Mutating an antibody Fv against a CZB domain-containing protein

The target was a CZB domain-containing protein from Chitinibacteraceae.

Target sequence: MEKLVAANQLNTFVEVSKIDHIAFKFKVYESVAGGAAMPNINDPHQCRFGRWYYEGEGKAQAGNHPVYRELEAPHNEIHQMGSQAFSAWQAGQKSQVIEALNRMENTSLKMIHILDKLID

Starting Fv, numbered sequentially along each chain: VH: EVQLVESGGGLVKPGGSLRLSCAASGFTFGDYEMNWVRQAPGKGLEWVGRINTKANGSPTDYAAPVKGRFTISRDDSKNTLYLQMNSLKSEDTAVYYCTTEDYDPSTNTYIDYWGQGTLVTVSS VL: QSVLTQPPSVSGAPGQRVTISCTGSSSDIGRMILVYWYQQLPGTAPKLIIYGNSNRPSGVPDRFSASKSGPSASLAITGLQAEDEADYYCQSLDFSLDIKEVFGTGTKVTVL

The predicted pose of the binder on its target:
């Protein structure tokens, strides 16, 4: 019973984390498309995944999994690319907006695949 | 002085192939994303595709009407951009421009370079 | 099919103000990420007059201005002059599936 509940809690968090990264991507696109102010999401330690990973239950729930440490770099890169896309947009630098958004998309796919491995 | 000079246009039958070239000079060609834009006679501008810098892996993107038929490549040692056009259709008839634009931090200016265009006519 | 819609033509007398709209689909979030405006004089290659939604390249007169709000962009030409008679195109990045580029349908500006 307790092992099944703990496994379901991790699986649920992984699915929520995938949704959060998709939502982050759309917030970046809305900011550059609509001219809205960038949300205060530049700190990777302050989002729901970041709090779980650095300050929360991530280490206890998944810290022994082989891919757990592989999550940090792509998570931080997604935040960095979102910030770079917004900065490039403010400067009117078309090629740099395209580059940052493409890297964000590719790293988001990598993050999703690593998260899937966490719950196999 | 910056120059972009397209060549290789001409008359070709439907289903044929052509390769366009764009010779670049007067700027550091390898540092810039390059684009192909076409304009059918009496019509508007249409983006064909782009190729990014070698530093970014030279990824390419294409407009839907040409994807799978056209291939963009670059040779930075020759300062030349290429467009390989296969399976040509009458709707590909247009003047083809090579172009680049970006912010240049070394001059604190936004650059915008276009060639003169080369005409491709696809007709039986 | 990604299309930016512009009026086919606008006209004005010398010294007047004209505006050109550029509209993407309102159903696509982020469709108009970064808007550019080009002027094409008869028989010539296009020339960039606005980059990054509202910025003018060096050498473009300040009577050209532009703005963007969501799926809509606008170019304004004040103090209209005979030399402004040309075709004008908007262009934007479109991220609906891929990051592609799309031109507007074009607007002919006529000086009366």
């Amino acid at each position: 019973m307790e092992k099944l509940v703990a496994a379901n809690q991790l699986n649920t968090f992984v699915e929520v984390s995938k949704i959060d990264h998709i939502a982050f991507k759309f917030k970046v696109y809305e900011s550059v498309a609509g001219g809205a102010a960038m949300p205060n999401i530049n700190d990777p330690h302050q989002c729901r995944f970041g709090r779980w990973y650095y300050e929360g239950e991530g280490k206890a729930q998944a810290g022994n999994h082989p891919v757990y440490r592989e999550l940090e770099a792509p998570h931080n890169e997604i935040h960095q690319m979102g910030s770079q896309a917004f900065s490039a947009w403010q400067a009117g630098q078309k090629s740099q907006v395209i580059e940052a958004l493409n890297r964000m998309e590719n790293t988001s796919l990598k993050m999703i695949h690593i998260l899937d491995k966490l719950i196999d | 002085e910056v120059q972009l000079v397209e060549s290789g246009g001409g008359l070709v039958k439907p289903g044929g192939s052509l390769r366009l070239s764009c010779a670049a000079s007067g700027f550091t060609f390898g540092d810039y994303e390059m684009n192909w834009v076409r304009q059918a006679p009496g019509k508007g501008l249409e983006w064909v595709g782009r190729i990014n810098t070698k530093a970014n892996g030279s990824p390419t993107d294409y407009a839907a009407p040409v994807k799978g038929r056209f291939t963009i490549s670059r040779d930075d040692s020759k300062n030349t951009l290429y467009l390989q056009m296969n399976s040509l259709k009458s709707e590909d008839t247009a003047v083809y421009y090579c172009t680049t634009e970006d912010y240049d931090p070394s001059t604190n200016t936004y650059i915008d370079y276009w060639g003169q265009g080369t005409l491709v006519t696809v007709s039986s | 099919q990604s299309v930016l819609t512009q009026p086919p033509s606008v006209s004005g007398a010398p010294g007047q103000r004209v505006t050109i709209s550029c509209t993407g689909s309102s159903s696509d979030i982020g469709r108009m990420i970064l808007v550019y405006w080009y002027q094409q004089l008869p028989g010539t290659a296009p020339k960039l007059i606005i980059y990054g939604n509202s910025n003018r390249p060096s050498g473009v007169p300040d009577r050209f201005s532009a703005s963007k709000s969501g799926p809509s962009a606008s170019l304004a030409i004040t103090g209209l002059q005979a030399e402004d008679e040309a075709d004008y195109y908007c262009q934007s990045l479109d991220f609906s599936l891929d990051i592609k580029e799309v031109f507007g349908t074009g607007t002919k500006v006529t000086v009366l």

All structures and binding effects described here were computed, and none was measured.

1. The first mutant combined heavy R50I, in CDR-H2, with light Y51Q, in the framework. The original residues rested against target I98 and G92, respectively. The prediction flagged a large affinity loss relative to the starting design. No reliable binding pose emerged, leaving the cause unclear.

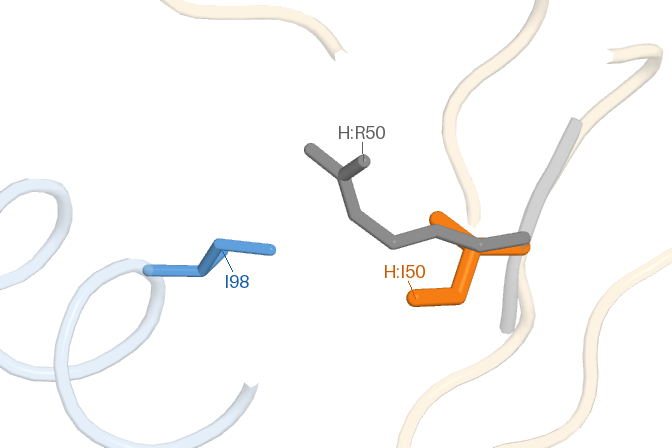
Heavy R50I is overlaid on the earlier pose near target I98, with the old side chain gray, the new one orange and the target blue. Dashes in these pictures mark polar contacts in a single prediction; the description keeps to bonds found in a majority of the models.

2. Next came heavy D102E with light L34Y, Y36F and L93G. Heavy D102 hydrogen-bonded to target S95, while all three light residues touched target K94. This mutant was expected to bind far less avidly than the starting design. It could not be placed confidently; enlarging one leucine and stripping away another may have spoiled the fit around that lysine.

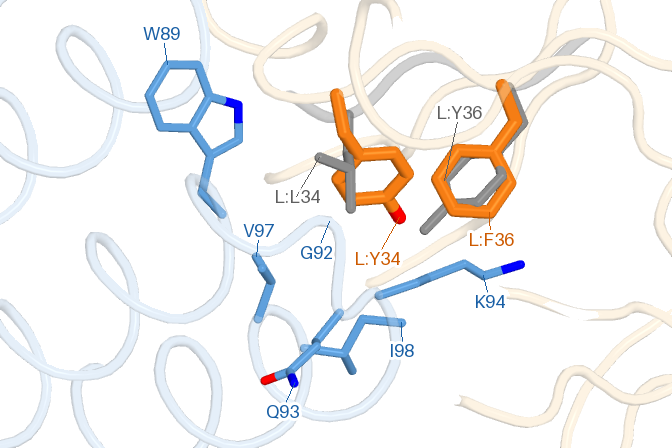
Light L34Y and Y36F are overlaid on the earlier pose near target W89, K94 and V97.

3. Heavy E33I and Y103K joined light I29T and E101R. The first three positions contacted target S95, Q93 and E30, respectively, and light E101 formed a salt bridge with target K94. Judged against the starting design, the predicted hold was much looser. The pose was uncertain, but an arginine facing that lysine could have turned attraction into repulsion.

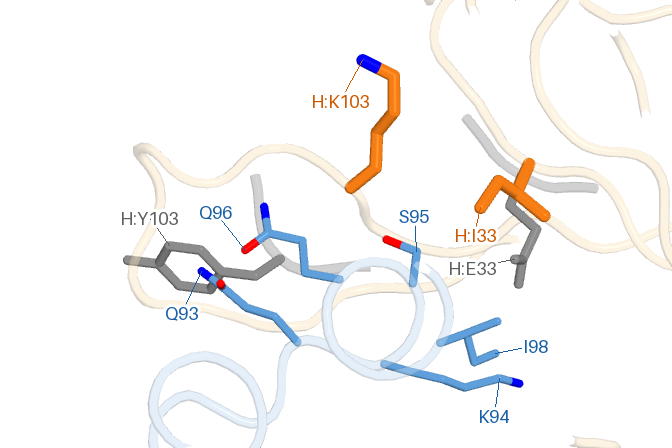
Heavy Y103K and E33I are overlaid on the earlier pose near target Q93, S95 and I98.

4. This mutant carried heavy E101R and T107N with light M32N and L93Y. Heavy E101, in CDR-H3, also paired with target K94, and light L93 lay against target K94 and I98. Light M32 grazed target A33; heavy T107 had no stable partner. A large affinity loss was predicted. No dependable pose was found, and charge reversal beside the lysine was again a suspect.

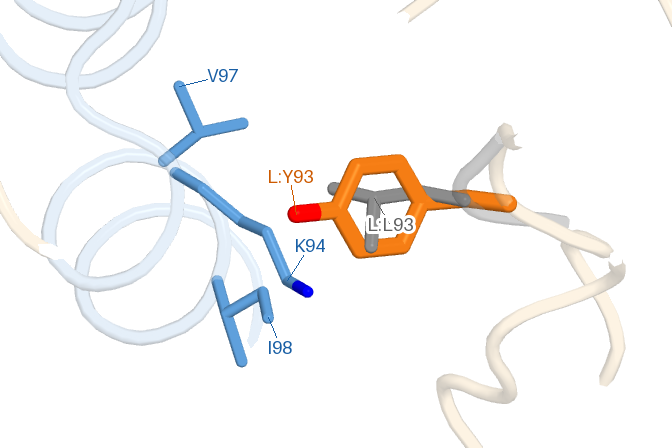
Light L93Y is overlaid on the earlier pose near target K94, V97 and I98.

5. Light I29N and E101V replaced a CDR-L1 contact with target E30 and the CDR-L3 salt bridge to target K94. The mutant was expected to bind less avidly than the starting design. Its placement was unresolved, though valine could not have kept the salt bridge, a plausible cost.

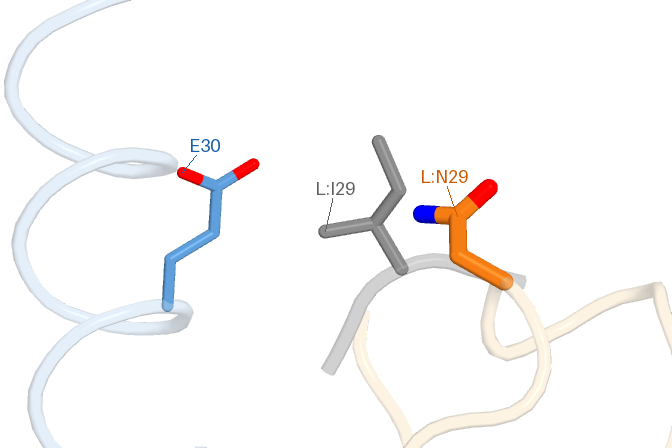
Light I29N is shown near target E30.

6. Heavy R50G and Y103L changed the residues touching target I98 and Q93, respectively. The predicted hold was neither firmer nor looser, so the starting design stayed. The glycine made no steady contact, while the leucine still met target Q93. Heavy D102 gained a hydrogen bond to the backbone of target S95, and heavy E33 lost touch with that serine. Neither original side chain appeared indispensable.

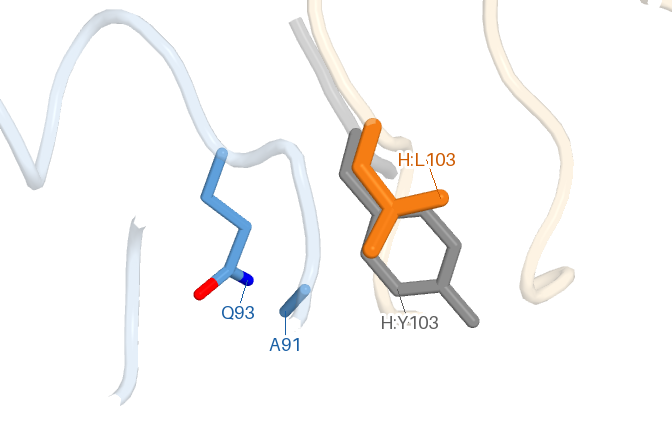
Heavy Y103L is shown near target A91 and Q93.

7. Light G30K and L93R altered a glycine that brushed target Y29 and the leucine against target K94 and I98. The model flagged a large affinity loss. It offered no credible pose. Like glycine and tyrosine before it, arginine may have been a poor substitute for a compact hydrophobic side chain at light 93.

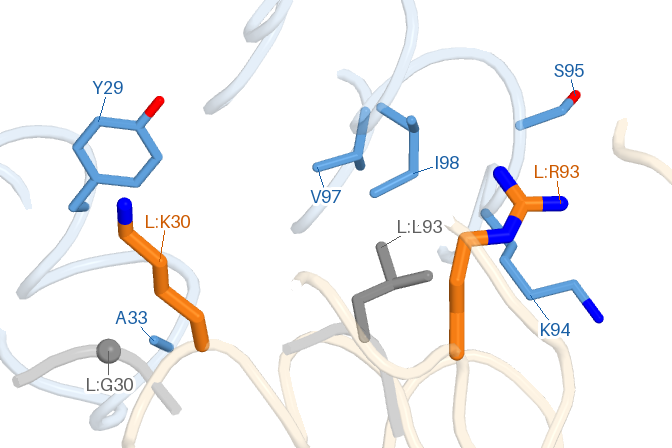
Light L93R and G30K are shown near target Y29, A33, K94 and I98.

8. Light I33L was paired with light Y36E, both in CDR-L1. The isoleucine touched target V32 and made a backbone hydrogen bond with target W89; the tyrosine lay against target K94. This mutant was expected to bind more avidly than the starting design and became the best design so far. In a shifted pose, light L33 met target V32 and A33, while light E36 kept the contact with target K94 and added a salt bridge. Heavy P59 reached target N102, and light K68 lost its hydrogen bond to target A33. A third acid around the lysine probably helped, though the two mutations were not separated.

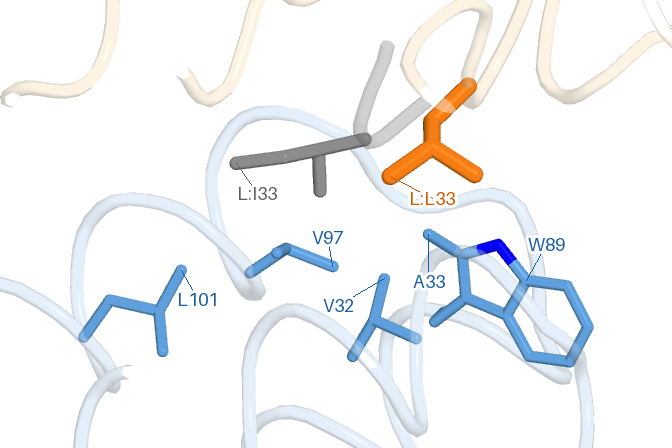
Light I33L is shown near target V32, A33 and W89.

9. Heavy R50K, P59Q and D102N accompanied light L34D. The heavy residues contacted target I98, N102 and the S95–Q96 pair, respectively; light L34 nestled against target W89, G92, K94 and V97. Judged against the best design so far, the modelled hold was far looser. No pose was convincing. Burying aspartate against a partly hydrophobic patch may have been costly.

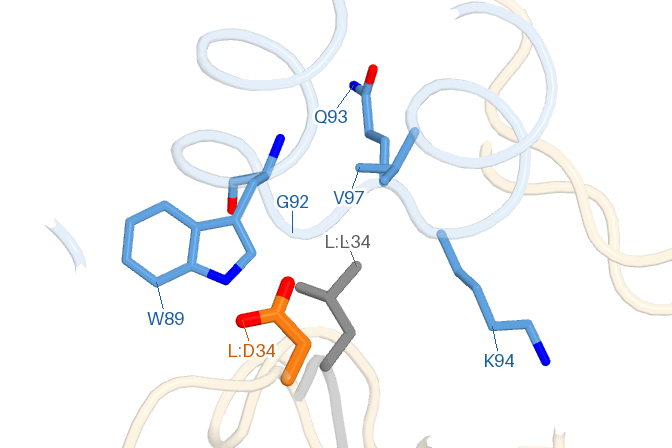
Light L34D is overlaid on the earlier pose near target W89, G92, K94 and V97.

10. Heavy E101M and light I99H replaced a salt-bridge partner of target K94 and a CDR-L3 residue touching target L101. The prediction flagged a large affinity loss against the best design so far. The complex was poorly defined, perhaps because methionine lacked the charge and histidine was too polar for the target leucine.

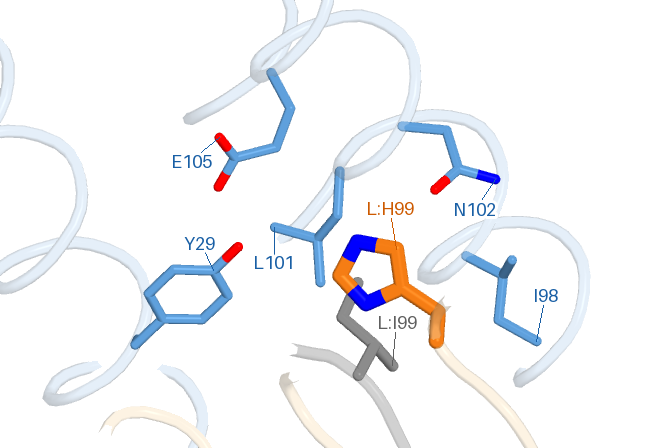
Light I99H is shown near target Y29, I98 and L101.

11. Heavy E101D and D102N came with light Y51R and E101A. Both glutamates paired with target K94, heavy D102 hydrogen-bonded to target S95 and Q96, and light Y51 skimmed target A91 and G92. The mutant was expected to bind less avidly than the best design so far. In a different pose, heavy D101 kept its salt bridge and light R51 packed against target W89, hydrogen-bonding to its backbone. Heavy N102 and light A101 had no steady partners. The new contacts apparently did not make up for those lost.

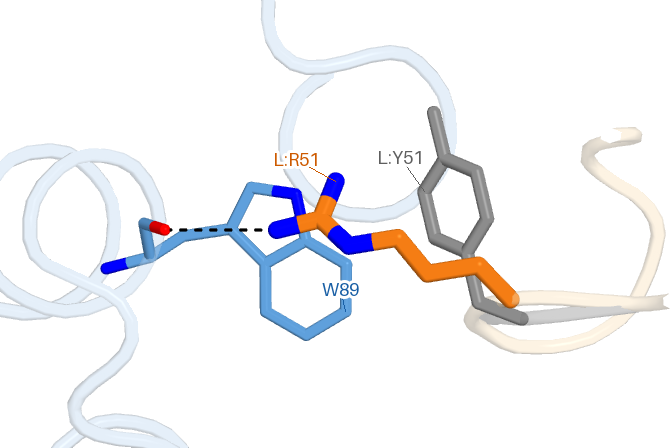
Light Y51R is shown near target W89, with the old binder overlaid on the new pose.

12. Light L33V and E36K changed the leucine against target V32 and A33 and the glutamate paired with target K94. The predicted hold was much looser than that of the best design so far. No trustworthy pose remained; once more, a positive charge facing the target lysine was a likely contributor.

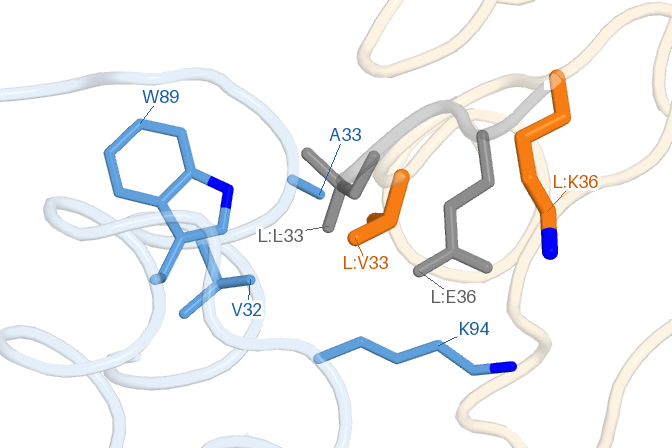
Light L33V and E36K are shown near target V32, A33, W89 and K94.

13. Heavy D102G and light M32G replaced the aspartate bonded to target S95 and Q96 and a methionine by then without stable contacts. The prediction flagged an affinity gain, making this the best design so far. Heavy G102 only grazed the old partners, but heavy E101 gained a backbone hydrogen bond with target S95, and heavy N52 bonded to target N102. Light G32 made backbone hydrogen bonds with target A33 and W89. Glycine's small size and flexibility may have let the loops settle closer, though neither mutation was tested alone.

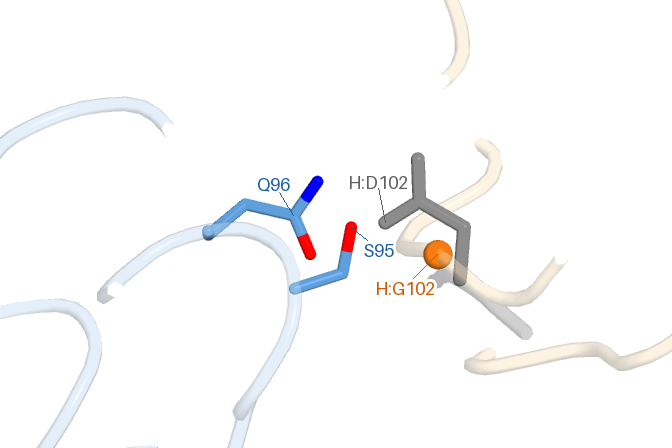
Heavy D102G is shown near target S95 and Q96.

14. Heavy Y103W and light F95Y enlarged two aromatic residues. The first contacted target Q93 and Q96, with a backbone hydrogen bond to the latter; the second lightly touched target Y29, V32 and L101. This mutant was expected to bind far less avidly than the best design so far. Without a reliable pose, crowding or an unsatisfied hydroxyl was only a guess.

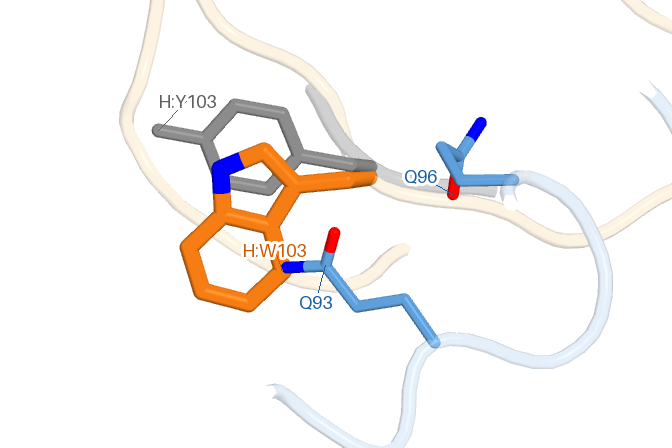
Heavy Y103W is overlaid on the earlier pose near target Q93 and Q96.

15. Heavy E33Y, N52G and Y110I joined light R31L. Heavy E33, in CDR-H1, touched target S95, and heavy N52 bonded to target N102. Heavy Y110 contacted target Q93 and hydrogen-bonded to the backbone of target K94 and S95; light R31 grazed target A33. Judged against the best design so far, the predicted hold was firmer, and all four mutations were kept. Heavy Y33 spread across target S95, I98 and E99, and heavy N56 gained a hydrogen bond to target E99. Heavy G52 and I110 made only glancing contacts, and light L31 no steady ones. The broad aromatic ring may have outweighed the lost hydrogen bonds, but its effect was not isolated.

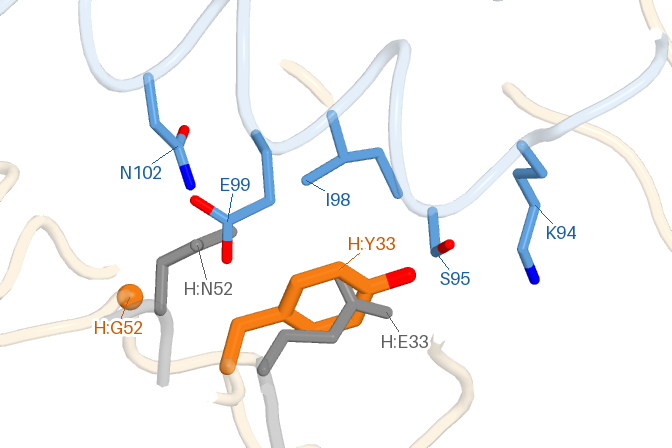
Heavy E33Y and N52G are shown near target S95, I98, E99 and N102.

The best design overall combined the mutations of mutants 8, 13 and 15. It was predicted to bind far better than the starting design, with moderate confidence in its interface.

Final Fv: VH: EVQLVESGGGLVKPGGSLRLSCAASGFTFGDYYMNWVRQAPGKGLEWVGRIGTKANGSPTDYAAPVKGRFTISRDDSKNTLYLQMNSLKSEDTAVYYCTTEGYDPSTNTIIDYWGQGTLVTVSS VL: QSVLTQPPSVSGAPGQRVTISCTGSSSDIGLGLLVEWYQQLPGTAPKLIIYGNSNRPSGVPDRFSASKSGPSASLAITGLQAEDEADYYCQSLDFSLDIKEVFGTGTKVTVL

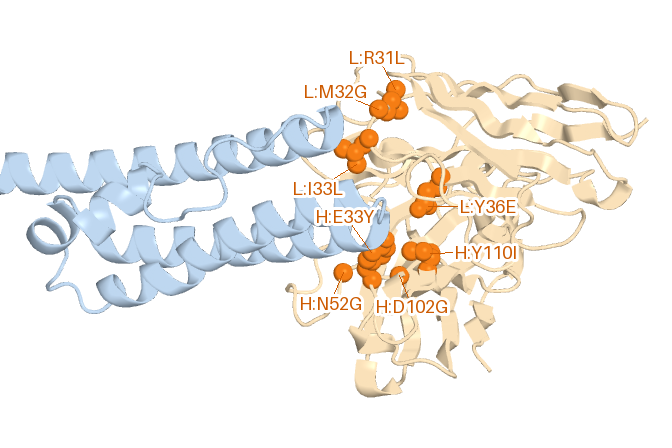
The final complex is shown with the target pale blue, the binder pale orange and the changed side chains as orange spheres.

Above all, the predictions favored acids around target K94, supplied by heavy E101 and light E36 and E101. They also favored hydrophobic packing: light L34 and L93 beside that lysine, light L33 on target A33, light F95 and I99 on target L101, and heavy Y33 over target I98. Glycines at heavy 102 and light 32 were favored as a pair. Changes to avoid, all inferred from combined mutations, were neutralizing or reversing the three acids, replacing light L34 or L93 with charged or aromatic residues, and enlarging heavy Y103 and light F95 together.